Designing a minibinder for formylmethanofuran dehydrogenase

The target, formylmethanofuran dehydrogenase from Candidatus Methanoliparales, or possibly one domain of it: MKKTDIDEQIQKVEKHHGYLSSGAVLGIPMINYACDLLGCELEDDIFVTVETTNCLPDAIEALTRCRIGNKRLTIRDVGKFAISASKKWDEKGIRVFIDVKKLKNYPVIYDWYMNIRKVPHEEVLPEIMKAWTDILSYREITIEIPSKKKKIIAICEGCGEPYTLEKEDNKEKEKNLCADCSDRTSSNL

The starting binder, 67 residues long: MTEKEKKAYEELLARFKVLGRLLGLAYEKNGKYYDKDGNEISEEEYFKIFKKYYDEFEEHFKKKYLQ

In silico complex, binder last:
Amino acid sequence: MKKTDIDEQIQKVEKHHGYLSSGAVLGIPMINYACDLLGCELEDDIFVTVETTNCLPDAIEALTRCRIGNKRLTIRDVGKFAISASKKWDEKGIRVFIDVKKLKNYPVIYDWYMNIRKVPHEEVLPEIMKAWTDILSYREITIEIPSKKKKIIAICEGCGEPYTLEKEDNKEKEKNLCADCSDRTSSNL
Amino acid sequence: MTEKEKKAYEELLARFKVLGRLLGLAYEKNGKYYDKDGNEISEEEYFKIFKKYYDEFEEHFKKKYLQ
Repeated sequence: MKKTDIDEQIQKVEKHHGYLSSGAVLGIPMINYACDLLGCELEDDIFVTVETTNCLPDAIEALTRCRIGNKRLTIRDVGKFAISASKKWDEKGIRVFIDVKKLKNYPVIYDWYMNIRKVPHEEVLPEIMKAWTDILSYREITIEIPSKKKKIIAICEGCGEPYTLEKEDNKEKEKNLCADCSDRTSSNL
Repeated sequence: MTEKEKKAYEELLARFKVLGRLLGLAYEKNGKYYDKDGNEISEEEYFKIFKKYYDEFEEHFKKKYLQ
């Protein structure tokens, strides 16, 4: 990654996210660190899982080829500011995450991240730019390749719309209801 | 000094160079300098605006890599 690339990466993230947020900027060192550890480039065919809906999905989409629609980007919304990345056809991956022990060396970032006080963007952004990867840790992980279950298209008996379901589920059901129609029926009980 | 330390400094300096634009403090355009409001300022005023951040980045590098 060339040194002028950081300004280009920030501009891509800002444009894609719609504004410059400190959280979206943090995605930049995270994915670059993961790719360095994997020995790959941002534009390579990689898989990324983000563990929050906040900021990180947009940073990954801005900088990589990973998208939810092409199944290279997965959201596991457990409220952690962390990513996991792997190369295609490789069971080995890297998880990069915010390390609270390292955050203590950066009190402004710590206060901002832990919601200790309201920290203005113009106060925390310089600290993020200074710290960069120094607040991150990683670990090697094993990526489990999910089994591909057969899917079928059913017609919802409540609304008449087609929807997808797994073949095993279809055999045991008395009534094919999409999620919306199933929830409405359950709520009326 | 070392290749790792030189690379770390170059990367830190690259991040410093974009910080002024990101914070809307001042900018350079076509060899002229402007404050956050778009008023032309002197080169001396421009570098005074960034002196605090430059000094903080330099000190960070020294503590992190050159102890």

Two helices of the binder lie across a mostly helical site on the target. One side of the site includes Lys3, Ile6, Asp7 and Ile10, and the other runs from Glu122 to Asp134, with Tyr106 nearby. All structures and binding outcomes here are computed, and none comes from an assay. Each mutant is compared with the parent sequence, meaning the best design so far, and substitutions are always in the binder.

Q: Arg21 forms a salt bridge with the target's Asp7, Leu22 sits against its Ile10, Leu20, Leu125 and Met129, and Phe57 against its Met129 and Lys130. What happens with lysine in place of Arg21, threonine in place of Leu22 and arginine in place of Phe57?

A: Predicted binding is much weaker, and the mutant has no reliable placement on the target. Lysine keeps the charge, so the likelier problem is trading two hydrophobic side chains for polar ones.

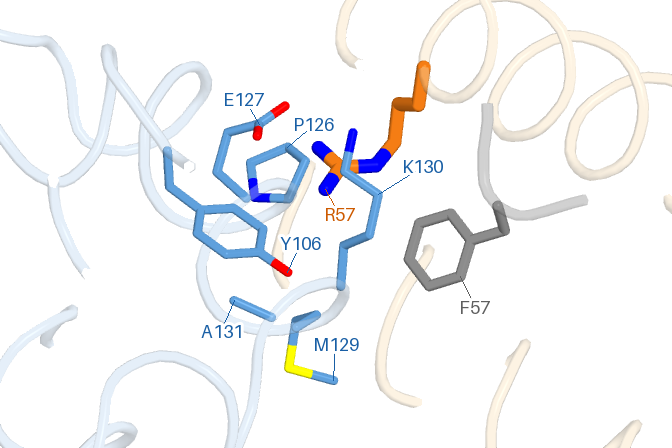
Arginine in place of Phe57, overlaid on the parent's pose near Met129 and Lys130, with the old side chain gray, the new one orange and target residues blue. In every panel, a dashed line is a polar contact in that particular model; the text follows the consensus of the predictions, so the two can differ.

Q: Arg15 hydrogen-bonds to the backbone of the target's Met129 and rests on that residue and Trp132. Val18 touches the target's Asp7, and Lys64 pairs with its Asp134. What about isoleucine in place of both Arg15 and Val18, with tyrosine in place of Lys64?

A: This is predicted to destabilize the complex greatly, leaving its geometry uncertain. Isoleucine's side chain cannot donate a hydrogen bond and tyrosine cannot form a salt bridge, which may explain the loss.

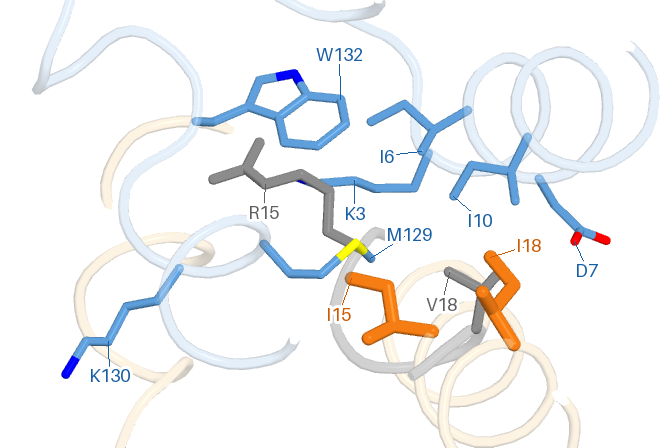
Isoleucine in place of Val18 and Arg15, near the target's Asp7, Met129 and Trp132.

Q: How do leucine in place of Arg15 and glutamine in place of Lys64 fare at those contacts with the target's Met129 and Asp134?

A: Predicted binding is weaker, with no dependable pose. Both substitutions remove a positive charge, and either could be responsible.

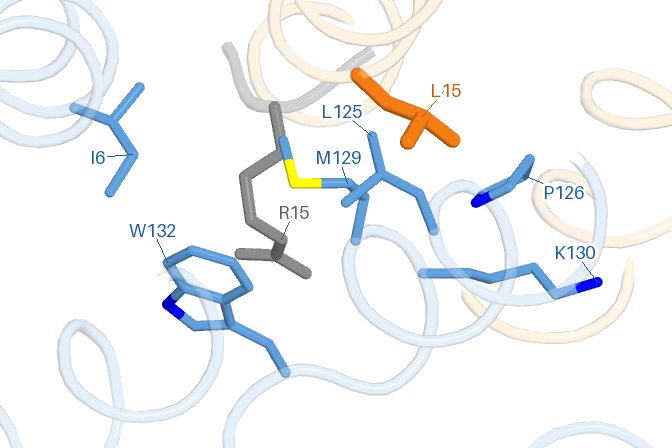
Leucine in place of Arg15, overlaid on the parent's pose near the target's Met129 and Trp132.

Q: Arg15 and Phe57 flank the target's Met129, while Arg21 pairs with its Asp7. What follows from lysine in place of Arg15, glutamine in place of Arg21 and leucine in place of Phe57?

A: The complex is predicted to be far less stable, and no clear arrangement emerges. Modest changes may add up: a smaller charged group, a lost salt bridge and less hydrophobic surface.

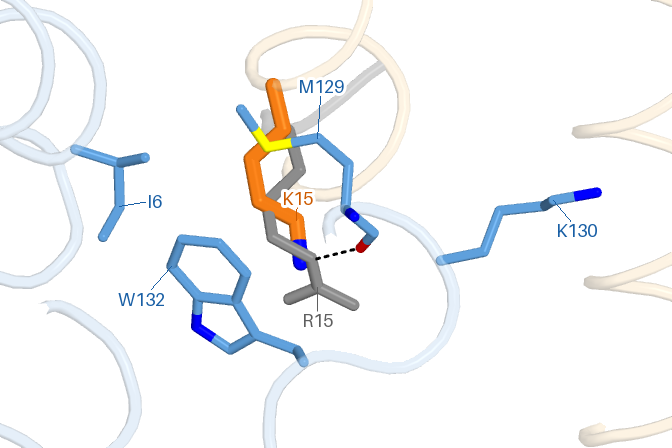
Lysine in place of Arg15, beside the target's Met129, Lys130 and Trp132.

Q: What about lysine in place of Arg15, at the target's Met129, with glutamate in place of Arg21, the partner of its Asp7?

A: Much weaker binding is predicted, without a settled pose. Glutamate would probably repel Asp7, so this says little about lysine alone.

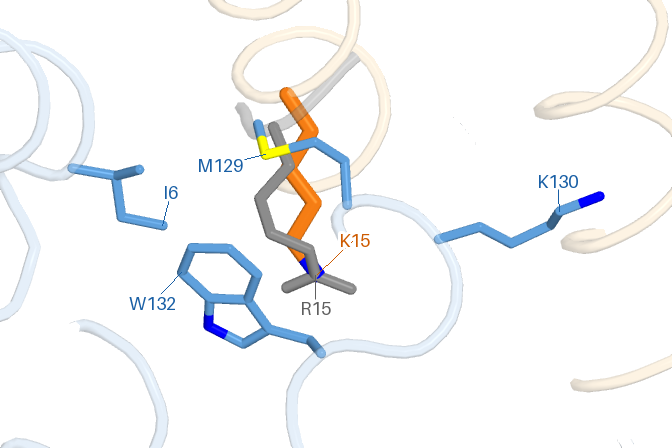
Lysine in place of Arg15, with the target's Ile6, Met129 and Trp132.

Q: Both old residues here touch the target's Met129. What comes of tryptophan in place of Arg15 and glutamate in place of Phe57?

A: The pair is predicted to destabilize the complex severely, and the binder's position is unresolved. A rigid ring may not reproduce arginine's reach, and glutamate is a poor match for methionine's nonpolar surface.

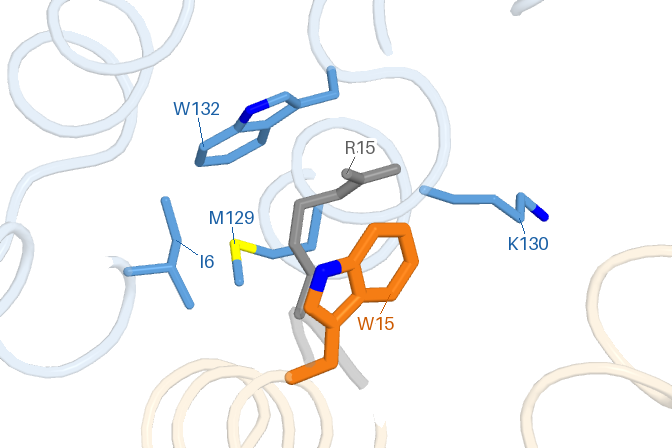
Tryptophan in place of Arg15, overlaid on the parent's pose near the target's Met129 and Trp132.

Q: Leu23 lies against the target's Glu122, Leu125 and Pro126. What does tyrosine in place of Leu23 do, together with glutamine in place of Arg15 at the target's Met129?

A: Predicted binding is far weaker, with no trustworthy pose. Glutamine can donate hydrogen bonds but is shorter and uncharged, and tyrosine may crowd its neighbors.

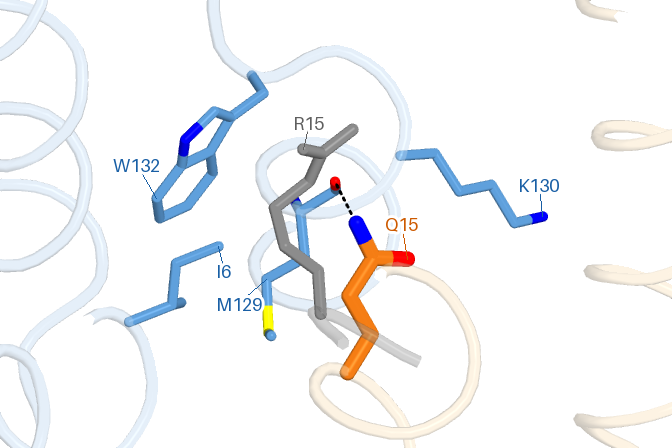
Glutamine in place of Arg15, near the target's Met129 and Trp132.

Q: Ala14 touches the target's Lys3, and His60 lies against its Tyr106 and Lys130. What happens with glutamine in place of Ala14 and tyrosine in place of His60?

A: Predicted binding is much stronger, and this mutant becomes the parent sequence. Tyr60 keeps histidine's packing and adds a hydrogen bond to the target's Tyr106, while Gln14 only grazes its Lys3, Thr4 and Ile6. The new bond may help, but the two substitutions cannot be separated.

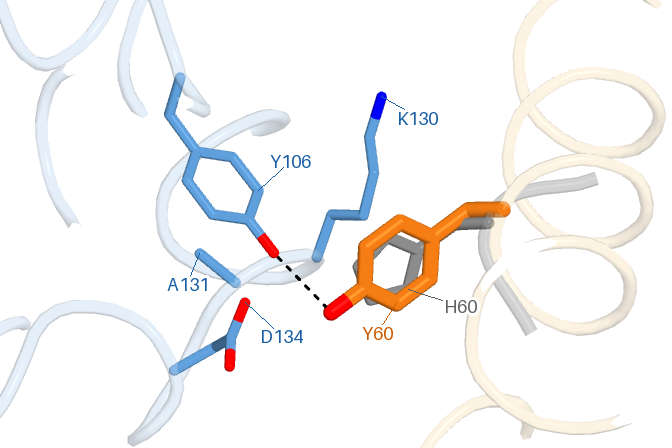
Tyrosine in place of His60, beside the target's Tyr106 and Lys130.

Q: Leu12 brushes the target's Lys130, Arg15 bonds to the backbone of its Met129 and Lys130, and Arg21 meets its Asp7 and Gln11. What about phenylalanine in place of Leu12, asparagine in place of Arg15 and tyrosine in place of Arg21?

A: A large destabilization is predicted, with no convincing placement. Asparagine is probably too short to reach the backbone, and tyrosine gives up the salt bridge.

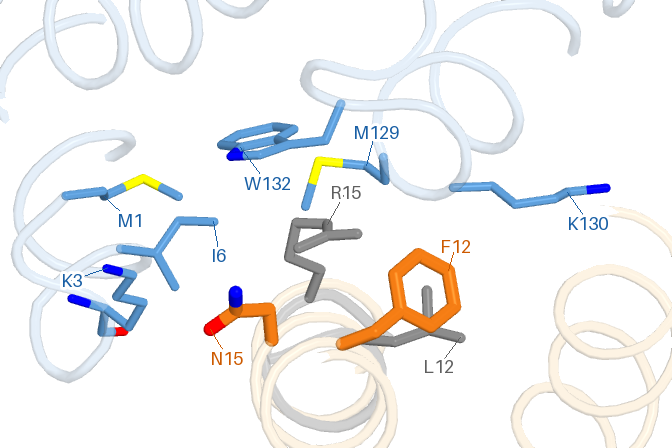
Asparagine in place of Arg15 and phenylalanine in place of Leu12, overlaid on the parent's pose near the target's Met129 and Lys130.

Q: Phe50 has no steady contact with the target, while Tyr60 bonds to its Tyr106 and lies against its Lys130. What follows from asparagine in place of Phe50 and histidine in place of Tyr60?

A: The pair is predicted to stabilize the complex, and both carry forward alongside Gln14. His60 packs against the same residues and bonds to the backbone of the target's Lys130 instead. Asn50 makes no lasting contact, and Arg21 leaves the target's Gln11. These contacts do not clearly explain the gain, but tyrosine is evidently dispensable.

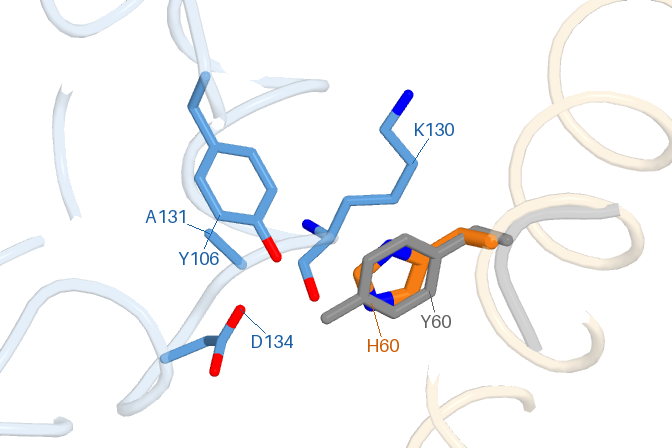
Histidine in place of Tyr60, beside the target's Tyr106 and Lys130.

Q: Arg15 still bonds to the target's Met129, and Val18 now touches both its Asp7 and Met129. How do tyrosine in place of Arg15 and phenylalanine in place of Val18 fare?

A: Binding is predicted to be much weaker, and the pose is uncertain. Two rings one helical turn apart may crowd Met129, besides sacrificing arginine's hydrogen bond.

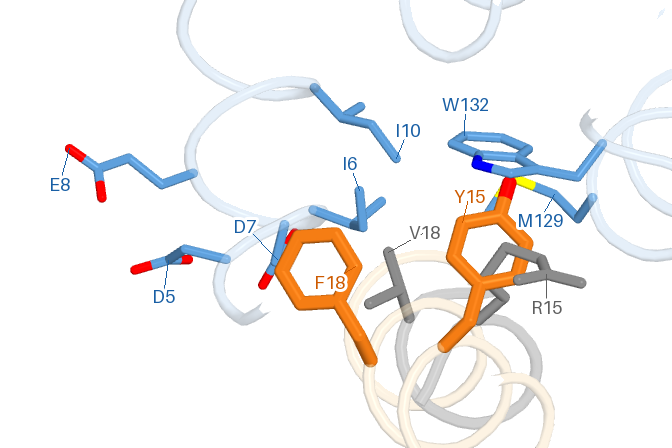
Tyrosine in place of Arg15 and phenylalanine in place of Val18, overlaid on the parent's pose near the target's Asp7 and Met129.

Q: Leu25 sits in a loop with no steady target contact. What about phenylalanine in place of Leu25, and also in place of Arg15 at the target's Met129 and Trp132?

A: This is predicted to destabilize the complex greatly, with no reliable pose. Only Arg15 held the target directly, so its loss is the likelier cause, though an effect on the loop remains possible.

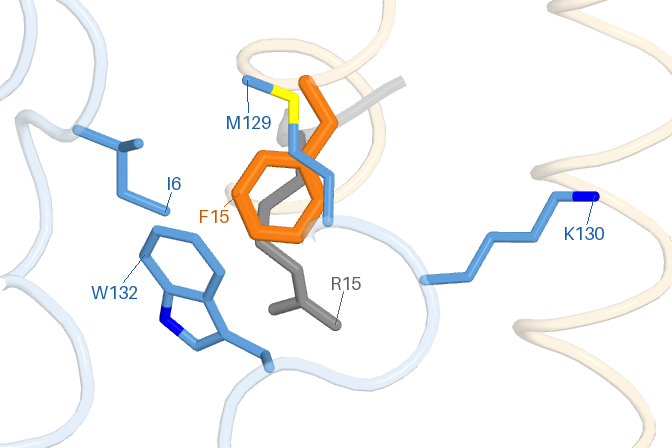
Phenylalanine in place of Arg15, near the target's Met129 and Trp132.

Q: Neither Lys7 nor Leu13 of the binder holds the target steadily, while Val18 touches the target's Asp7 and Met129. What comes of serine in place of Lys7, isoleucine in place of Leu13 and leucine in place of Val18?

A: Predicted binding is stronger, and all three enter the parent sequence. Leu18 additionally reaches the target's Lys3 and Ile6, while Ser7 and Ile13 stay out of steady contact. Arg15 gains the target's Ile6 and a backbone bond to its Lys130, which Leu12 now rests on. His60 loses its backbone bond, and Leu19 leaves the target's Leu125. The first helix may sit more snugly, though no single substitution can be credited.

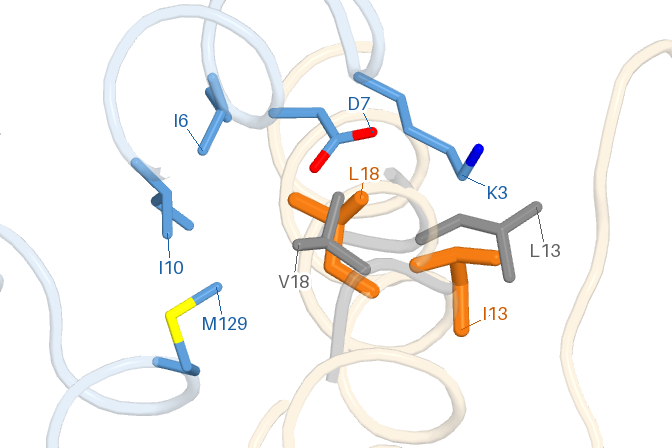
Leucine in place of Val18 and isoleucine in place of Leu13, with the target's Lys3, Ile6, Asp7 and Met129.

Q: Gln14 rests on the target's Lys3, and Arg15 bonds to the backbone of its Met129 and Lys130. What happens with phenylalanine in place of Gln14 and glutamate in place of Arg15?

A: Predicted binding becomes far weaker, and no firm placement remains. Glutamate cannot donate hydrogen bonds to backbone carbonyls and probably repels them.

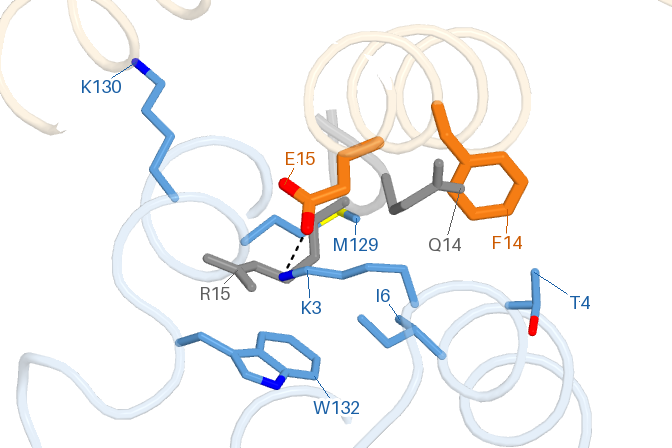
Glutamate in place of Arg15 and phenylalanine in place of Gln14, near the target's Lys3, Met129 and Lys130.

Q: Leu18 touches the target's Lys3, Ile6, Asp7 and Met129, and Leu19 its Pro126 and Met129. What about lysine in place of Leu18 and methionine in place of Leu19?

A: The substitutions are predicted to destabilize the complex substantially. Lys18 touches the target's Asp7 and Ile10, and Met19 only its Pro126, so both leave Met129. Arg15 and Leu12 lose their recent gains. A new salt bridge from Arg21 to the target's Glu14, and restored contacts at Leu23 and His60, apparently cannot make up for the lost hydrophobic packing.

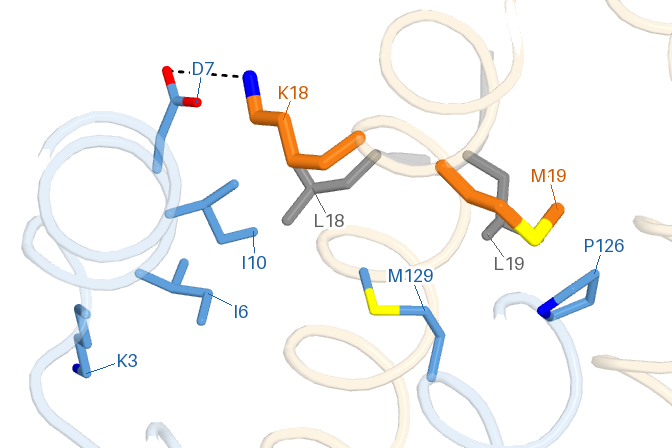
Lysine in place of Leu18 and methionine in place of Leu19, near the target's Asp7, Ile10, Pro126 and Met129.

Q: Gln14 and Leu18 both touch the target's Lys3. What follows from alanine in place of Gln14 and valine in place of Leu18, the starting residues?

A: Predicted binding is about the same, and the parent sequence stays. Both positions lose Lys3, although Val18 keeps the target's Ile6, Asp7 and Met129. Leu12 leaves the target's Lys130, and Leu19 its Met129. The mutant differs from the start only at positions 7, 13 and 50, which suggests that residues without steady contacts matter, perhaps by influencing the binder's fold.

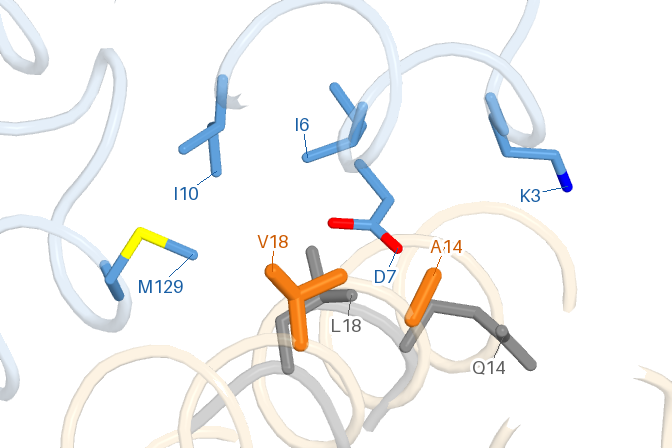
Valine in place of Leu18 and alanine in place of Gln14, near the target's Lys3, Ile6, Asp7 and Met129.

The best design carries Ser7, Ile13, Gln14, Leu18 and Asn50. Its interface is modelled with confidence, and its predicted binding is much stronger than at the start.

Its sequence: MTEKEKSAYEELIQRFKLLGRLLGLAYEKNGKYYDKDGNEISEEEYFKINKKYYDEFEEHFKKKYLQ

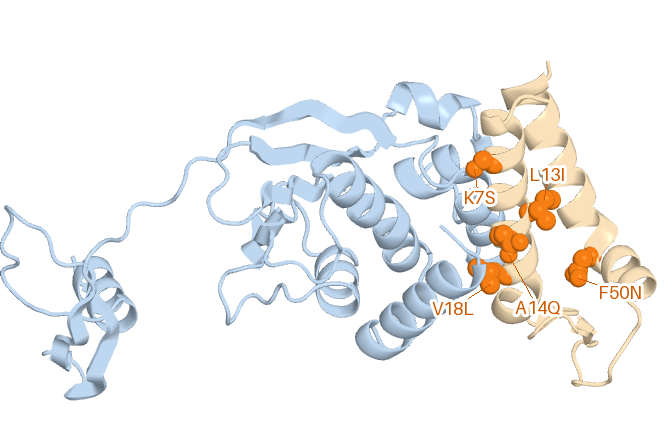
The final complex, with the target pale blue, the binder pale orange and side chains that differ from the start as orange spheres.

The predictions favor a hydrophobic cradle around the target's Met129, built from leucine or valine at binder position 18, Leu19, Leu22 and Phe57. Beside it they favor Arg15, long enough to rest on the target's Trp132 and bond to the backbone of its Met129 and Lys130. Every mutant lacking this arginine has weaker predicted binding, although each also carries another substitution.

At the edges, the favored design sets the positive Arg21 and Lys64 against the target's Asp7 and Asp134, and a ring at position 60 against its Tyr106 and Lys130. Position 14 accepts alanine or glutamine. The predictions argue against replacing Arg15, giving up those salt bridges, or putting charged or polar side chains into the cradle around Met129.